Target, plasmid stabilization protein ParE from bacteria: MTAYGLSLAAEDDLRGIWRYTYDTWGAEQADKYFDQIEACCDAVGAGRARYKSFSALPDGVQIHRCERHYIVWLVGERPIIIAILHERMDFVQRLKDRF

Starting nanobody, numbered sequentially along the chain: QVQLQESGGGLVQSGGSLRLSCAASRNIFFFYDIGWYRQAPGNQRELVASIDFFEETNYVDSVKGRFTISRDIAENTVYLQMNSLNPEDTAVYYCKGTRYSGGGYVEYWGKGTQVTVSS

None of these binders has been made or tested, so every structure and binding effect is a prediction.

## Design 1: E55R

Against the target, the E55R form is predicted to perform worse than the parent sequence. Glu55 in CDR2 makes a salt bridge with ParE's Arg15, and the mutant has no reliable pose. Arginine probably turns that attraction into repulsion, especially with the binder's framework Arg71 already near Arg15. Glu55 stays.

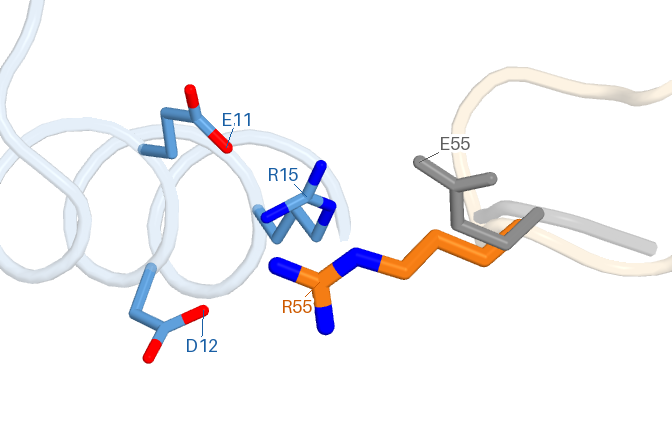
E55R with the target's Glu11, Asp12 and Arg15, showing the old side chain in gray, the new one in orange and target residues in blue. Each close-up shows one of several predicted models, with close polar atoms joined by dashes; the discussion ignores those that don't recur across predictions.

## Design 2: E55A

As a result of E55A, predicted affinity decreases. Alanine gives up the bridge to the target's Arg15 without adding a positive charge, yet the placement is again uncertain. This suggests that the acid itself is useful, so it is kept.

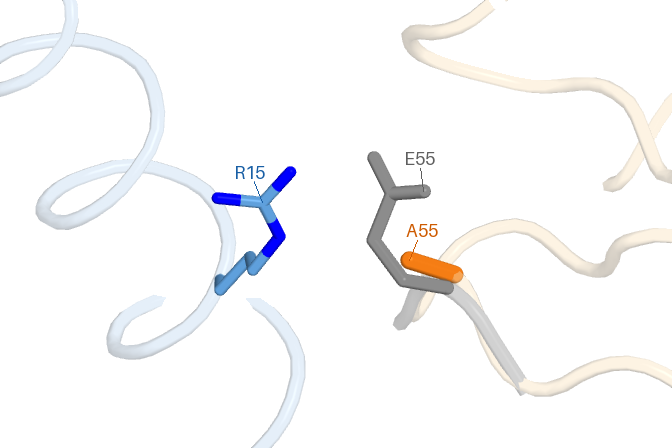
E55A laid onto the parent's pose, beside the target's Arg15.

## Design 3: F30M+Y105W

For F30M+Y105W, the predicted call is worse. In the parent, CDR1's Phe30 packs against ParE's Leu14, Phe34 and Glu38, while CDR3's Tyr105 hydrogen-bonds to its Asp31. The pair removes both a phenyl ring and a hydroxyl, and no dependable pose emerges. Either change could be responsible, and neither is retained.

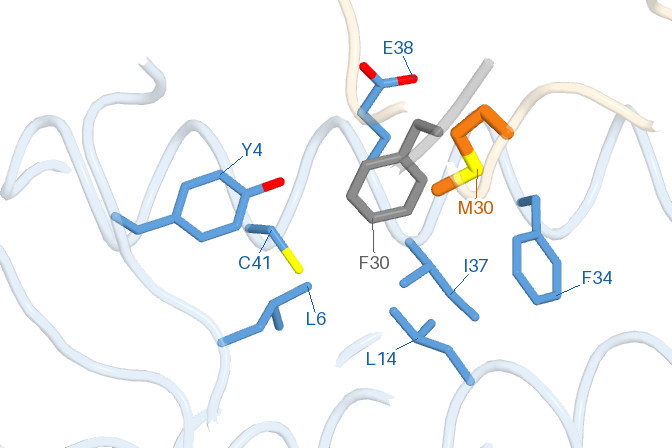
F30M with the target's Tyr4, Leu6, Leu14, Phe34, Ile37, Glu38 and Cys41.

## Design 4: R99K

The R99K form is expected to bind better than the parent. Arg99 in CDR3 bridges to the target's Asp35 and Glu38, whereas lysine pairs only with Glu38. Elsewhere, binder Phe30 picks up ParE's Ile37, and binder Asn27 loses its packing on ParE's Thr2. Lysine may let CDR1 settle more snugly while still supplying a positive charge, though the contacts don't fully explain the gain. R99K joins the parent sequence.

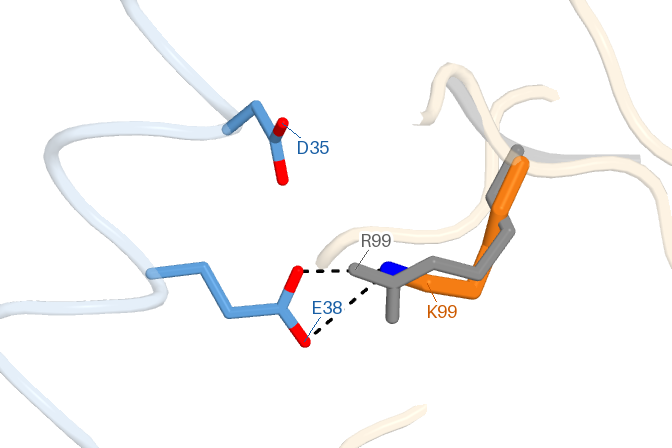
R99K with the target's Asp35 and Glu38.

## Design 5: F30L

With F30L, predicted affinity falls sharply. Phe30 now rests on the target's Leu14, Phe34, Ile37 and Glu38, and the leucine version cannot be placed with confidence. Leucine is hydrophobic too, but is probably too small and the wrong shape to cover this largely nonpolar patch. Phe30 remains.

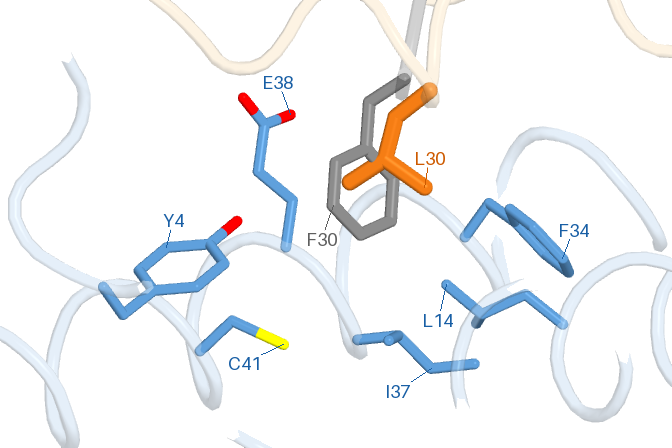
F30L with the target's Tyr4, Leu14, Phe34, Ile37, Glu38 and Cys41.

## Design 6: R26Q

R26Q comes out worse in the prediction. Arg26 in CDR1 forms salt bridges with ParE's Glu38 and Asp42, while glutamine only grazes its Thr2 and Glu38. A neutral amide appears to be a poor substitute for a cation beside two acids, and the parent keeps its arginine.

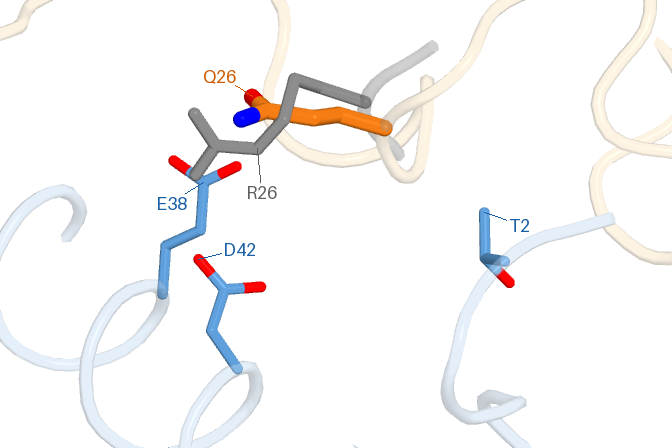
R26Q with the target's Thr2, Glu38 and Asp42.

## Design 7: F54L+S101N

The F54L+S101N form is predicted to perform far worse than the parent. Phe54 in CDR2 lies against the target's Trp18 and Arg19, and Ser101 in CDR3 only brushes its Asp35. The double mutant has no trustworthy pose. Position 54 is the likelier culprit because it has more packing to lose, but the effects can't be separated. Both mutations are dropped.

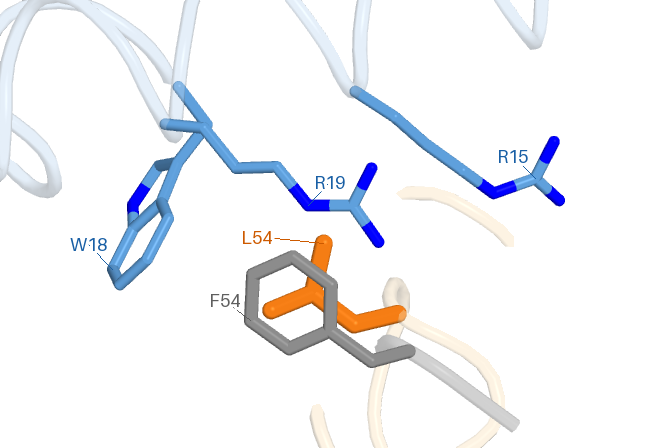
F54L with the target's Arg15, Trp18 and Arg19.

## Design 8: S101V

After S101V, predicted affinity holds about steady. Valine skims ParE's Asp35 just as serine does, so the serine hydroxyl seems to contribute little. With nothing gained, Ser101 stays.

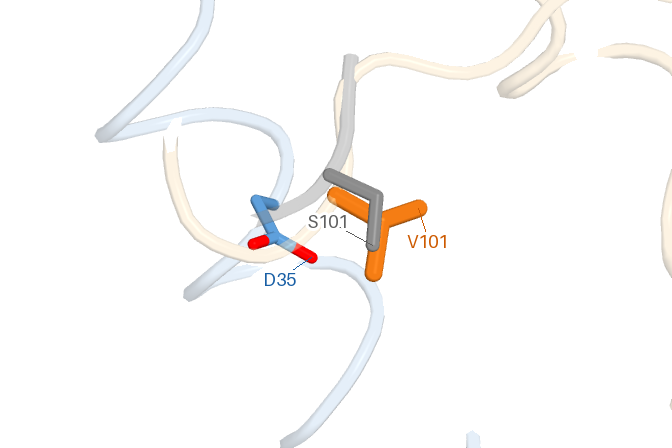
S101V beside the target's Asp35.

## Design 9: Y105F

The computed verdict on Y105F is worse. Tyr105 both hydrogen-bonds to and packs against the target's Asp31, but phenylalanine makes only glancing contact. Since the two differ by just a hydroxyl, that hydrogen bond likely matters and may also hold the ring in place. Tyrosine is retained.

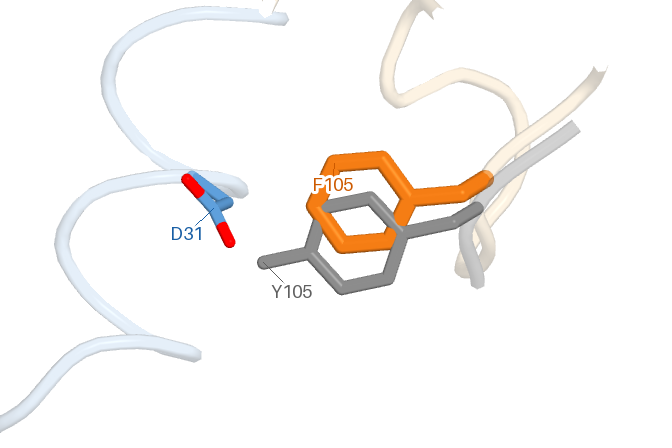
Y105F beside the target's Asp31.

## Design 10: F54Q

Against ParE, the F54Q form is expected to do far worse than the parent. Phe54's packing on the target's Trp18 and Arg19 gives way to an unresolved pose. A polar amide is presumably a poor partner for the broad face of a tryptophan. The parent is unchanged.

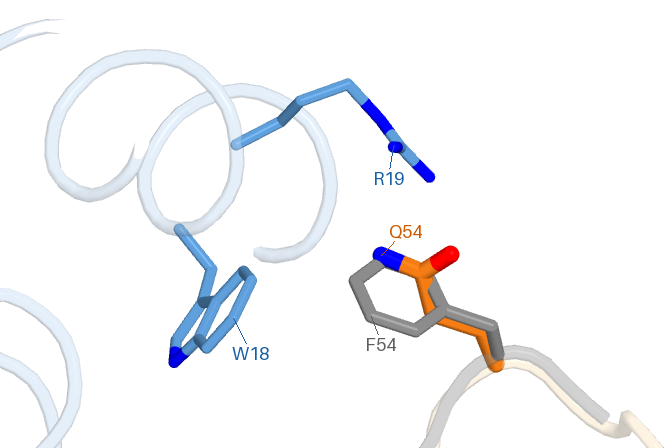
F54Q laid onto the parent's pose, with the target's Trp18 and Arg19.

## Design 11: G102N

G102N leaves predicted affinity about where it was. At this CDR3 position, glycine and asparagine both make only marginal contact with the target's Asp35. There seems to be room for a side chain but little for it to do, so Gly102 stays.

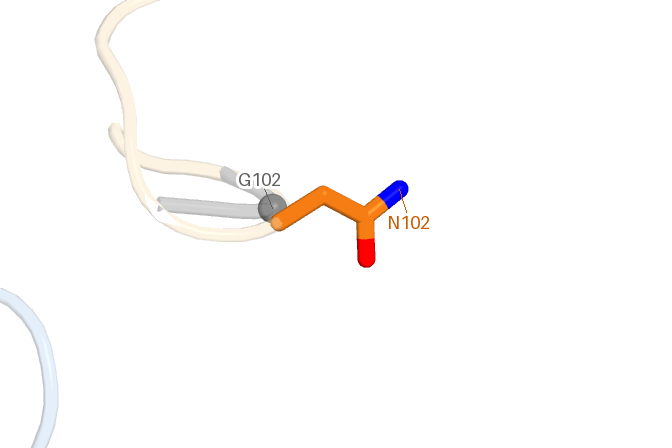
G102N, with no target residue close enough to be drawn.

## Design 12: Y32K

For Y32K, the predicted call is better. The binder's Tyr32 in CDR1 has no consistent contact with the target, while lysine just reaches ParE's Asp31. So light a touch explains little by itself, but a positive charge near this acidic stretch of helix plausibly helps at a distance. Y32K is carried forward.

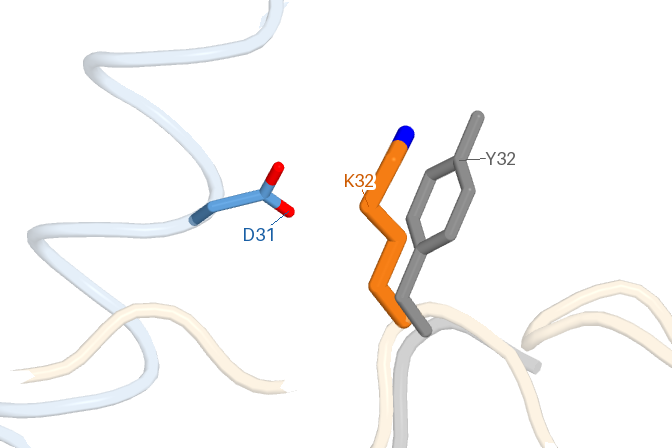
Y32K beside the target's Asp31.

## Design 13: F30N

The F30N form is predicted to bind far worse than the parent. Asparagine replaces the ring that covers ParE's Leu14, Phe34, Ile37 and Glu38, and no convincing pose is found. Being small and polar, it probably offers this patch neither bulk nor hydrophobic surface. Phe30 is kept.

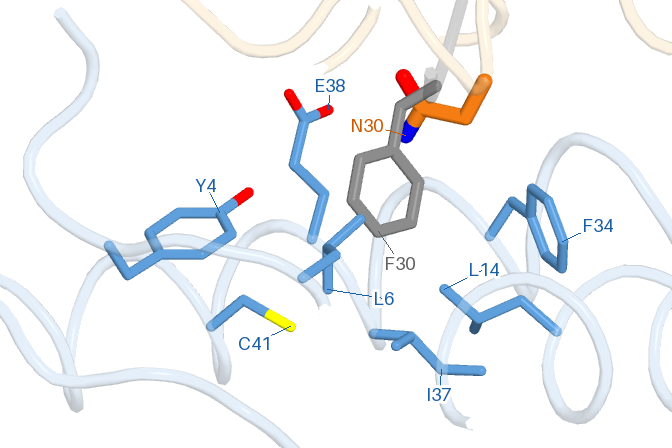
F30N laid onto the parent's pose, with the target's Tyr4, Leu6, Leu14, Phe34, Ile37, Glu38 and Cys41.

## Design 14: F53Y+F54M

As a result of F53Y+F54M, predicted affinity increases. In CDR2, Phe53 packs on the target's Arg15, Trp18 and Phe34. Tyrosine keeps the packing on Trp18 and Phe34, hydrogen-bonds to Trp18 and Asp31, and has a backbone hydrogen bond with Arg15. Next door, Phe54 packs only on ParE's Trp18 in the current parent, while Met54 covers both Trp18 and Arg15.

Binder Phe30 also gains the target's Cys41, and binder Glu55 recovers its bridge to Arg15, which had lapsed. The added hydroxyl and the flexible, nonpolar methionine could each help, so neither gets sole credit. Both enter the parent sequence.

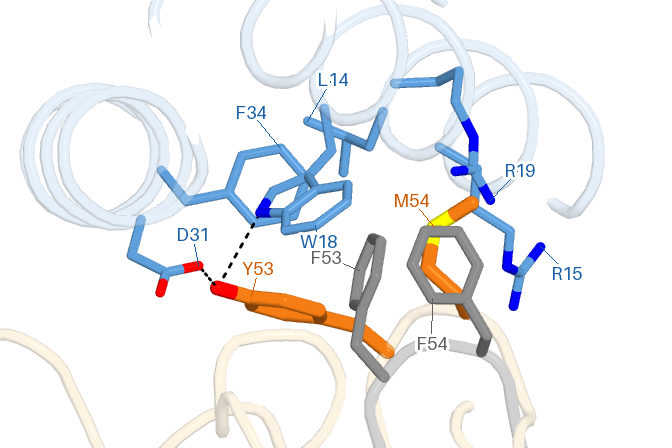
F53Y+F54M with the target's Leu14, Arg15, Trp18, Arg19, Asp31 and Phe34.

## Design 15: Y100I

The predicted call on Y100I is far worse. Tyr100 in CDR3 hydrogen-bonds to ParE's Glu28 and packs along its Glu28, Asp31 and Lys32. With isoleucine, the binder's position becomes uncertain. The shorter, branched side chain lacks both the flat ring and the hydroxyl, and either loss could matter. Tyr100 stays.

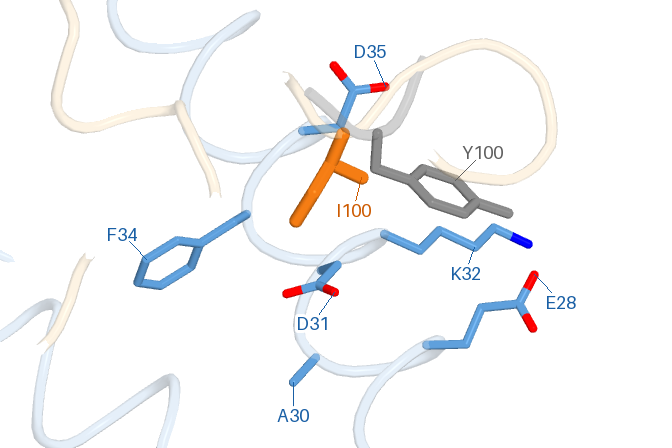
Y100I laid onto the parent's pose, with the target's Glu28, Ala30, Asp31, Lys32, Phe34 and Asp35.

## Design 16: D52N

The D52N form is predicted to perform on a par with the parent. Neither aspartate nor asparagine at this CDR2 position makes a lasting target contact, which fits the charge mattering little. The mutation is not adopted.

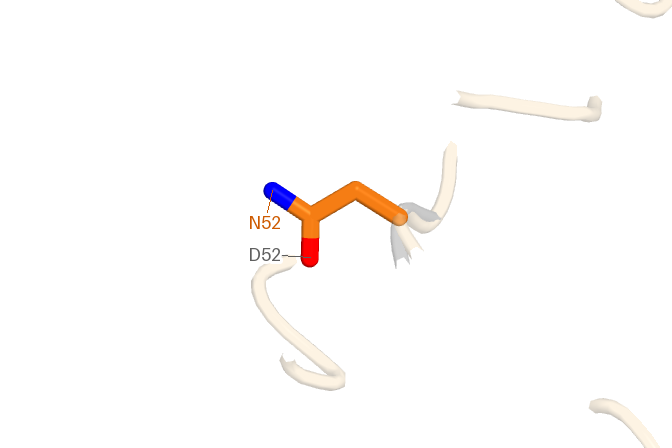
D52N, with no target residue near enough to be shown.

## What ParE wants from a binder

The best design overall is design 14, carrying Y32K+F53Y+F54M+R99K. It is predicted to bind far better than the starting nanobody, with a confidently modelled interface.

Its sequence: QVQLQESGGGLVQSGGSLRLSCAASRNIFFFKDIGWYRQAPGNQRELVASIDYMEETNYVDSVKGRFTISRDIAENTVYLQMNSLNPEDTAVYYCKGTKYSGGGYVEYWGKGTQVTVSS

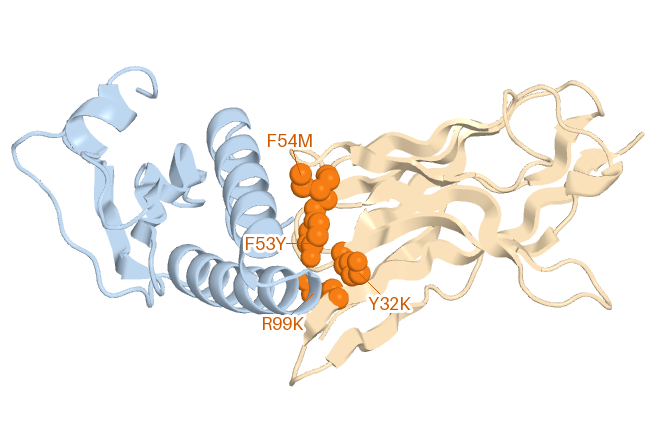
The final complex, with the target in pale blue, the binder in pale orange and side chains that differ from the start as orange spheres.

The predictions favor a nonpolar core on ParE's helices. Binder Phe30 covers the target's Leu14, Phe34, Ile37 and Cys41, and even leucine is a poor replacement. Its neighbor Phe29 also packs here but was never varied. At ParE's Trp18, the preferred pair is Tyr53 with Met54, so position 54 seems to need a sizable nonpolar side chain, though not necessarily a ring.

Around that core, the predictions favor matched charges: binder Arg26 against the target's Glu38 and Asp42, Lys99 against Glu38, and Glu55 against Arg15. The binder's Lys32 also forms a salt bridge with ParE's Asp31 in the final model. Binder Tyr100 and Tyr105 supply rings and hydrogen bonds to the target's Glu28 and Asp31, respectively.

The changes to avoid, by these predictions, are shrinking Phe30, putting a polar amide at 54, neutralizing Arg26, removing or reversing the charge at 55, and giving up either CDR3 tyrosine. The single mutations tried at binder positions 52, 101 and 102 make little predicted difference.